Designing a minibinder against adenylyl-sulfate kinase

The target is an adenylyl-sulfate kinase, an enzyme of sulfate activation, from the Bacteroidota/Chlorobiota group. Every structure and binding effect described here is computed, not measured.

Target sequence: MQTGHSILIITGPAGSGKTSAAETVFDLLSAKKIPSAVIDFDWLTAAYPPPADDRFNFRLGILNLRSILPNYIAKGINLFVIPTVVESEEEIKVFNELISGSDIYVVRLKAAPATLHKRLEKREIGSLLNWHKKRALELIEMFESKQLEDIIIDTENKSIESIAEEILLVWPGKTK

Starting binder, 66 residues: NLSKDEEKFFKFFLKFLEENFSHADEISPEIKEIVFKRLYKEFLKEKGGKNVTFEEFEEFLKRKLL

Computed backbone of the complex, before any changes:
């Protein structure tokens, strides 16, 4: 049964603008005085070392998120914007189960590999740059193969504001 | 393919986006069509499916999108 809560996952490879898009969606909702939250999942997983069988600390991130979500809900927040990489239907289901009866919508941001690499070159240096470039290509292949998203939003030659407006248009939880 | 009536309401929807969204020209045509089909179906269900007007659709779109 739907409880009136909606989760928006903004996913995509490194360099696709997930965090900026999520923050801009949140800014747009705030400007319209629509209660919402943006929660950057990467910060909830940022702990060293990760377990060998969970190299991105997904389980830690979920434990943290489970602990904080009741506080948002108690404040009357019904719309949650979460930028993160999701790599399986099981991970999406785990997010969905964090709030009983919630709906979940997965938007994938897309850009050409050259565009992703150019954006990564502006923010990364050294051996981390090469790792991120390789990881972005791996994620593109994974996303094309698994098609985990409900919709793809092309980010080429678009402002972040345009991308955020497009996300808001497609998100069913926003238009309820 | 859109029916003749759907096509008229889709053109109205496109004009609504241009008038109310700063970056409507950057939104992909495919996304516009997907959103339109979903909202138009909801609109017809809310109104009982017959004798709908552009004015009624505009009010519906304002509630859903603005």
């Amino acid at each position: 049964m739907q409880t009136g809560h909606s989760i928006l996952i903004i996913t995509g490879p490194a360099g696709s603008g997930k965090t900026s898009a999520a923050e801009t969606v949140f800014d747009l909702l705030s400007a319209k005085k629509i209660p919402s939250a943006v929660i950057d999942f990467d910060w909830l997983t940022a702990a060293y070392p990760p377990p060998a069988d969970d190299r991105f600390n997904f389980r830690l991130g979920i434990l943290n998120l489970r602990s904080i979500l009741p506080n948002y809900i108690a404040k009357g927040i019904n719309l949650f914007v979460i930028p993160t990489v999701v790599e399986s239907e099981e991970e999406i289901k785990v997010f969905n189960e964090l709030i009983s009866g919630s709906d979940i919508y997965v938007v994938r941001l897309k850009a050409a590999p050259a565009t992703l690499h150019k954006r990564l070159e502006k923010r990364e240096i050294g051996s981390l740059l090469n790792w991120h470039k390789k990881r972005a290509l791996e994620l593109i292949e994974m996303f094309e193969s698994k098609q985990l998203e409900d919709i793809i939003i092309d980010t080429e030659n678009k402002s972040i504001e345009s991308i955020a407006e497009e996300i808001l248009l497609v998100w069913p939880g926003k238009t309820k | 393919n859109l029916s003749k009536d759907e096509e008229k309401f889709f053109k109205f929807f496109l004009k609504f986006l241009e008038e109310n969204f700063s970056h409507a020209d950057e939104i992909s045509p495919e996304i516009k069509e997907i959103v339109f089909k979903r909202l138009y179906k909801e609109f017809l269900k809310e109104k009982g499916g017959k004798n709908v007007t552009f004015e009624e659709f505009e009010e519906f779109l304002k509630r859903k999108l603005l």

The site lies near the target's C-terminus. Along one helix, Glu161, Ser162, Glu165 and Glu166 offer polar groups, followed by hydrophobic Leu169 and Val170. Ile151 sits on a neighboring strand, and Pro172 and Thr175 lie toward the chain's end. The binder meets this surface with three helices and the loop after helix 1. All mutations are in the binder.

1. What happens with V35E/L66A, in helix 2 and at the binder's tip? The pair is predicted to weaken binding, and no reliable pose emerges. Binder Val35 had rested on the target's Leu169 and Val170, while Leu66 only grazed target Lys32. Burying a charge against hydrophobic side chains is the likely cost, though the mutations are not tested separately.

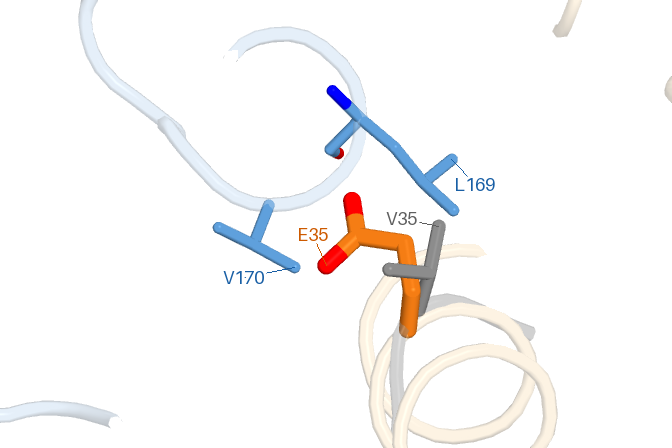
V35E beside target Leu169 and Val170, with the old side chain gray, the new one orange and target residues blue. Only one of the repeated predictions is pictured each time, with dashes for its possible hydrogen bonds; the text counts only contacts that most of the models share.

2. How does the loop take F21Y/H23D? This variant comes out far behind in the prediction, with no dependable placement. Binder Phe21 had covered target Glu165 and Leu169, and His23 lay against target Glu161, Ser162 and Glu165. An aspartate among glutamates may be repelled, but the tyrosine's added hydroxyl could also contribute.

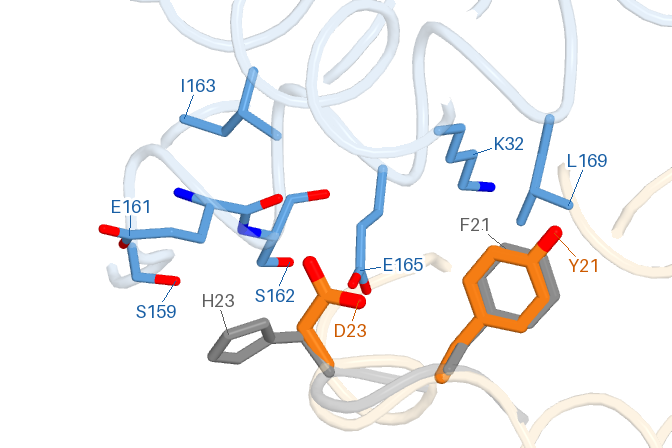
F21Y/H23D laid onto the earlier design's pose, near target Glu161, Ser162, Glu165 and Leu169.

3. What about I34V/K64E, in helices 2 and 3? The predicted ranking holds steady. The smaller binder Val34 still reaches target Ile151. Glu64 hydrogen-bonds to target Thr175, replacing the lysine's packing and its bond to that residue's backbone, while binder Arg38 loses a bond to target Leu169. A positive charge at 64 seems dispensable.

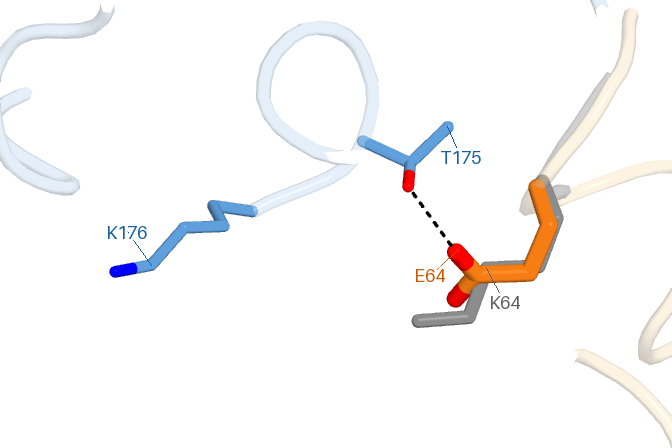
K64E with target Thr175 and Lys176.

4. Where does E26S/I27F/R38Y, spanning the loop and helix 2, leave us? The modelled interaction gets stronger, making this the best design so far. Binder Ser26 keeps the glutamate's hydrogen bond to target Ser162 but gives up Ser159. Phe27 extends the isoleucine's coverage of target Glu166 and Leu169 to Glu165, which also gains bonds from binder Ser22 and His23. Tyr38 merely brushes target Pro172, losing the arginine's bonds to the backbone of Leu169 and Val170. A broader ring and less negative charge beside an acidic helix may outweigh those losses, but no single mutation can be credited.

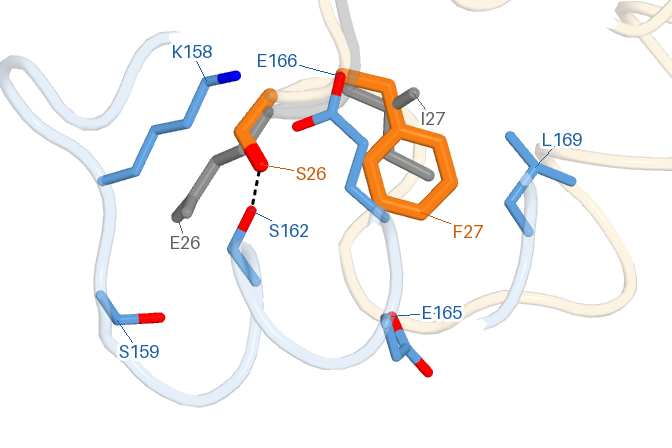
I27F and E26S along target Ser159, Ser162, Glu165, Glu166 and Leu169.

5. What follows from K64H/L65F/L66Y at the binder's C-terminus? Predicted binding is essentially unchanged. His64 lies against target Thr175, where the lysine had made a backbone hydrogen bond. Phe65 retains the leucine's contact with target Leu169 and adds a backbone bond to Lys174, and Tyr66 reaches the target's Ile34. This end apparently has room for rings without profiting from them.

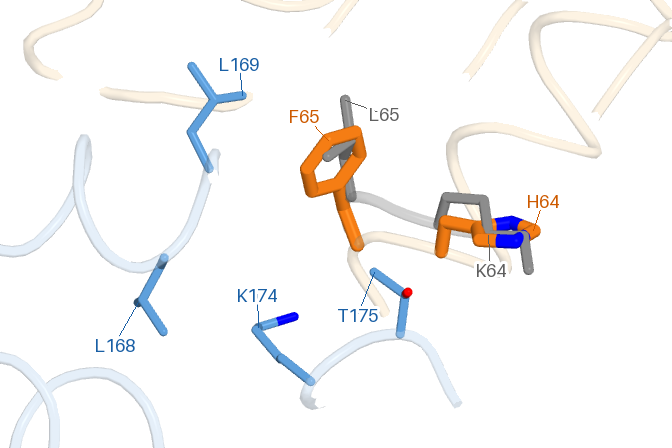
L65F and K64H near target Leu169, Lys174 and Thr175.

6. How does the loop pair F21W/F27L fare? It ranks far lower, and the prediction cannot settle on a pose. Binder Phe21 had touched target Glu165, and Phe27 had spanned Glu165, Glu166 and Leu169. Tryptophan may crowd the loop, or leucine may fit poorly where the flat ring lay.

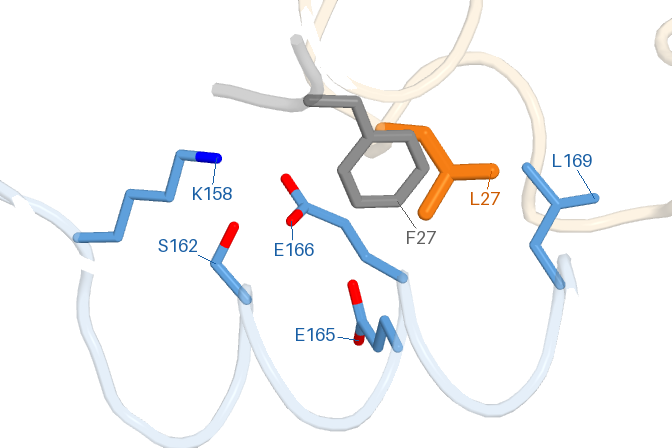
F27L facing target Glu165, Glu166 and Leu169.

7. And S26N/F27H/L66K, in the loop and at the tip? Binding is predicted to weaken sharply, with no trustworthy complex. The variant replaces both the serine bonded to target Ser162 and the phenyl ring on Leu169, along with the peripheral Leu66. Histidine keeps a ring, but a polar one, which plausibly suits a leucine neighbor less well.

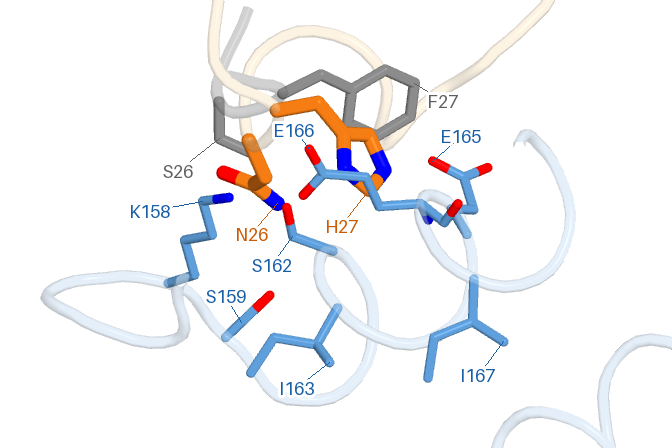
F27H and S26N laid onto the earlier design's pose, near target Ser162, Glu165 and Glu166.

8. What does F21M/F27I/L66V do in the same regions? It falls far behind in the prediction and lacks a convincing pose. Both binder rings that lay on target Glu165 are gone. Yet the starting design docked with Ile27, so that residue alone is an unlikely explanation. Losing the rings together may leave the loop poorly supported.

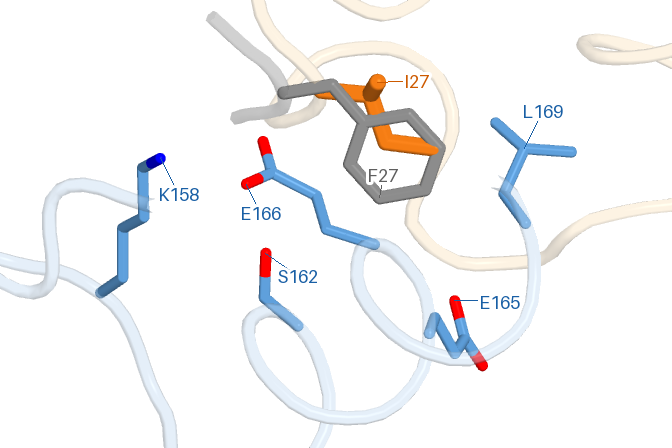
F27I beside target Glu165, Glu166 and Leu169.

9. Now suppose we change two loop positions with F21I/N51E? The variant ranks about level in the prediction. Binder Ile21 has only a glancing contact with target Glu165, and binder Ser22 and His23 lose their hydrogen bonds to it. Position 51 stays off the interface. With Phe27 in place, neither the ring at 21 nor those bonds appear essential.

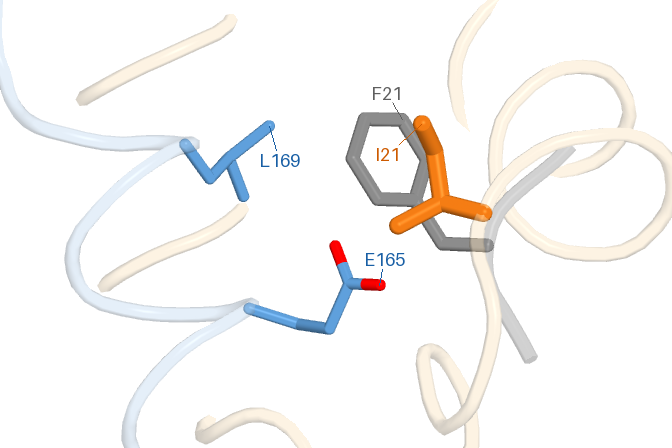
F21I near target Glu165 and Leu169.

10. What comes of Y38F/K64R, in helices 2 and 3? The modelled interaction is about as strong as before. Binder Tyr38 had hardly touched target Pro172, and phenylalanine makes no lasting contact, so in this pose the hydroxyl has little to do. Arg64 preserves the backbone bond to target Thr175, which requires no particular side chain.

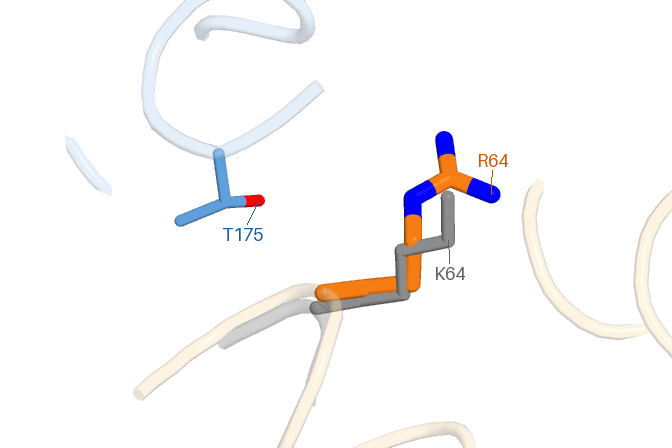
K64R beside target Thr175.

11. How does the prediction treat F27N/I34Y, in the loop and helix 2? It ranks the variant lower. Binder Asn27 hydrogen-bonds to target Glu165 and touches Glu166, but leaves Leu169. Binder Leu17 loses that leucine too, although Phe21 regains it. Tyr34 keeps target Ile151, adds Val170 and bonds to Tyr105. The new contacts seem not to repay the hydrophobic cover lost at 27, though bulk at 34 could also hurt.

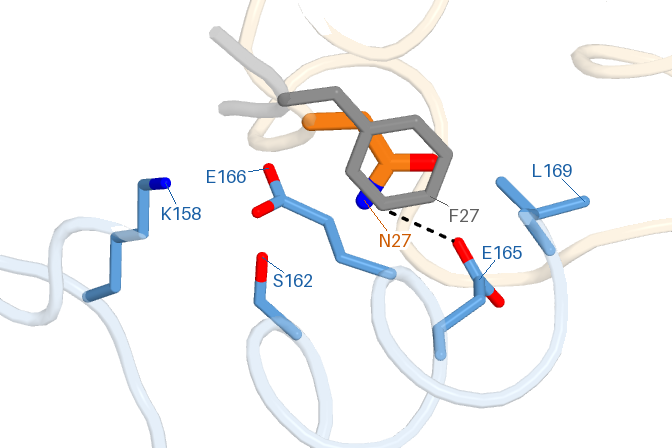
F27N with target Glu165, Glu166 and Leu169.

12. What is the effect of F21I/L65V, in the loop and helix 3? Predicted binding scarcely moves. Binder Ile21 touches target Glu165 as the ring did, while the bonds from binder Ser22 and His23 again disappear. Val65 stays on target Leu169 and adds a backbone bond to Lys174. Hydrophobic residues of quite different sizes appear to serve at 65.

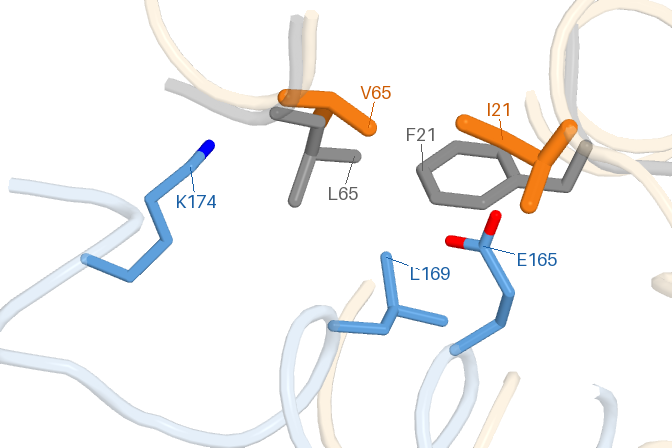
L65V and F21I near target Glu165, Leu169 and Lys174.

13. What if helix 2 carries I31S/V35A? The pair is predicted to strengthen binding greatly and becomes the best design so far. Binder Ile31 had lain against target Ile151 and Glu166, whereas serine leaves Ile151 and hydrogen-bonds to Glu166. Ala35 keeps target Leu169 but releases Val170. Elsewhere, binder Ser28 gains a bond to target Glu166, Ser26 bonds through its backbone to Lys158, and Leu39 meets Thr175, while binder residues 21 to 23 lose contacts with Glu165. The smaller side chains may let the helix settle differently while giving a carboxylate a polar partner. Their separate shares are unknown.

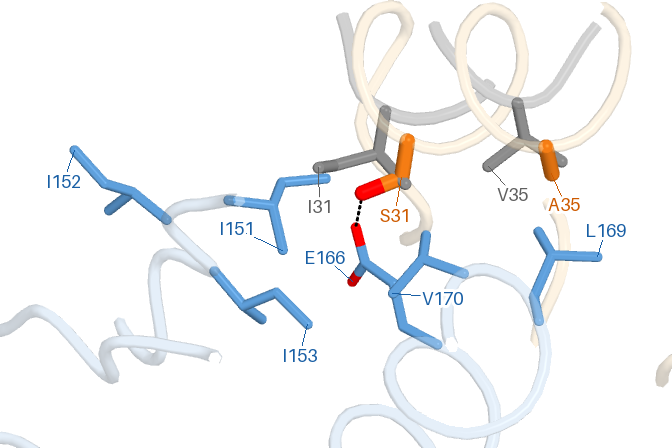
I31S and V35A facing target Ile151, Glu166, Leu169 and Val170.

14. What do we get from S3T/I34A, near the N-terminus and in helix 2? This variant comes out ahead in the prediction and is carried forward. Position 3 makes no steady contact either way, and Ala34 largely withdraws from target Ile151. Binder Leu39 leaves target Thr175, but Tyr38 now bonds to the backbone of target Leu169 and lies on Val170 and Trp171. Trimming position 34 plausibly lets the tyrosine seat itself, although a role for Thr3 cannot be excluded.

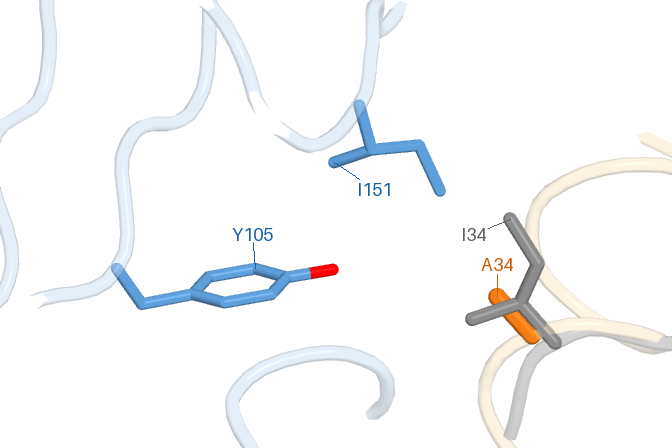
I34A near target Tyr105 and Ile151.

15. How about S22P/E33L/K47M, in the loop and helix 2? The predicted ranking stays much the same. Binder Pro22 rests against target Glu165, which serine had only skimmed. Positions 33 and 47 have no steady target contact before or after, so making them hydrophobic offers the interface nothing obvious.

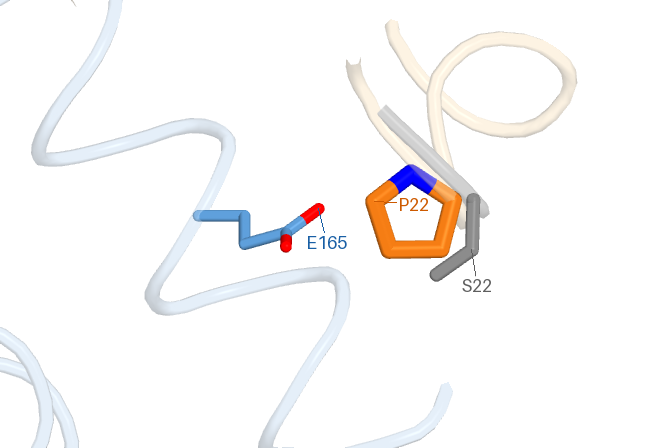
S22P beside target Glu165.

16. Where does F21Y/F27M/L66Y, in the loop and at the tip, land? The modelled interaction gets much weaker, and no pose is credible. Binder Phe21 and Leu66 had been marginal contacts, and Tyr66 was tolerated earlier. Suspicion falls on flexible methionine replacing the ring across target Glu165, Glu166 and Leu169. However, Tyr21 has also appeared in another variant that lost its pose.

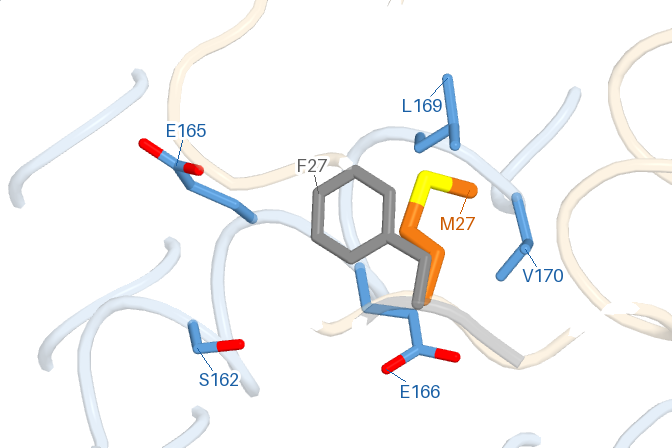
F27M laid onto the earlier design's pose, near target Glu165, Glu166 and Leu169.

17. What happens to helices 2 and 3 with Y38F/L39F/K64G? The variant drops behind in the prediction. Binder Tyr38 had bonded to the backbone of target Leu169 and touched Val170, Trp171, Pro172 and Thr175, but phenylalanine retains only Pro172. Phe39 gains a firmer contact with target Thr175, while Gly64 and binder Glu42 lose theirs. Y38F was tolerated when the tyrosine was barely engaged, so its hydroxyl may matter only in the newer pose. The missing lysine could also contribute.

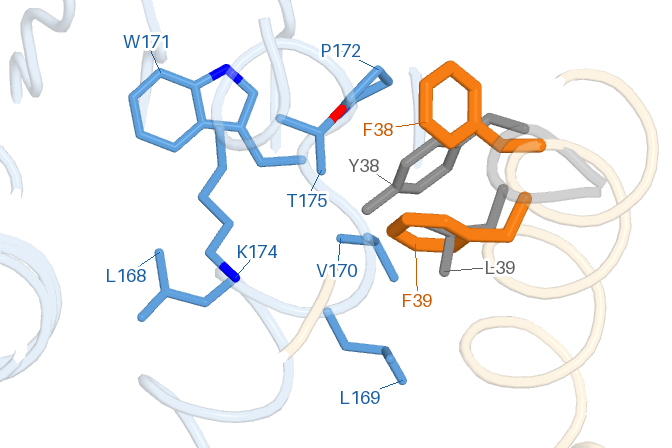
Y38F and L39F near target Leu169, Val170, Trp171, Pro172 and Thr175.

18. What does E42S/L66E, in helix 2 and at the tip, change? Predicted binding is little affected. Binder Ser42 loses the glutamate's hydrogen bond to target Thr175, and Glu66 comes no closer to engaging target Lys32 than leucine did. Both positions seem peripheral, where water can readily replace a polar partner.

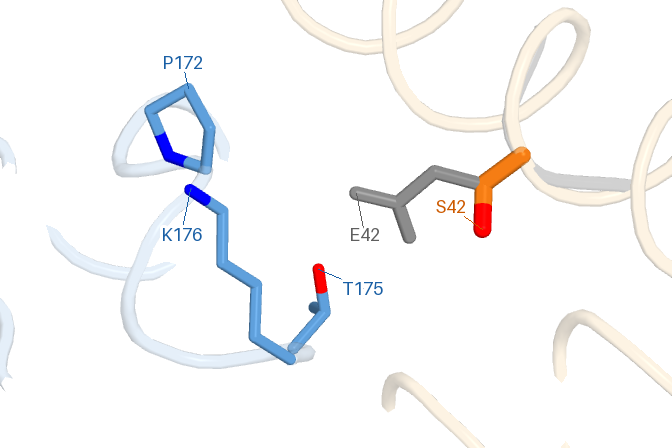
E42S near target Pro172, Thr175 and Lys176.

The best design overall is variant 14, carrying S3T/E26S/I27F/I31S/I34A/V35A/R38Y. It ranks far higher than the start in the prediction, with a confidently modelled interface.

Final binder: NLTKDEEKFFKFFLKFLEENFSHADSFSPESKEAAFKYLYKEFLKEKGGKNVTFEEFEEFLKRKLL

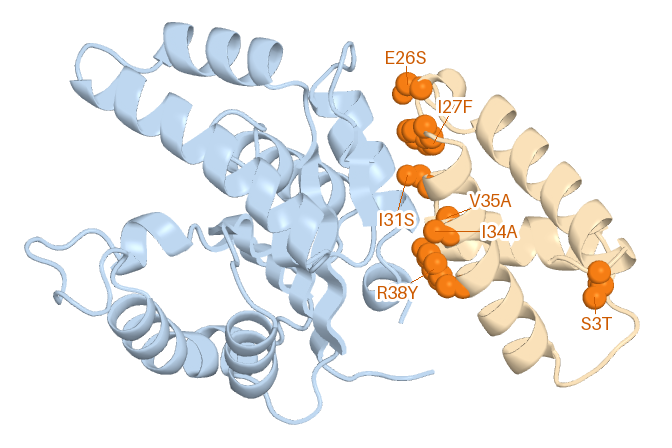
The final complex, with the target pale blue, the binder pale orange and side chains that differ from the start as orange spheres.

So what does this target want from a binder? The predictions favor hydrophobic cover for target Leu169, supplied by binder Leu17, Phe27, Ala35 and Leu65. Phenylalanine is the preferred residue at 27, since every variant replacing it ranks lower, though always with other mutations present. Along the target's polar stretch, the predictions favor small hydrogen-bonding residues, with binder Ser26 at Ser162 and binder Ser28 and Ser31 at Glu166, while binder His23 lies over Glu161 and Glu165. In helix 2 they favor alanines at 34 and 35, together with a tyrosine at 38 that reaches the backbone of target Leu169 and the residues just beyond it.

Binder positions 42 and 64 to 66 accept several substitutions with little predicted effect. The choices to avoid, as inferred from combined mutations, are acidic residues at 23 or 35, polar residues at 27, tyrosine or tryptophan at 21, and removal of the hydroxyl from Tyr38 once it is engaged.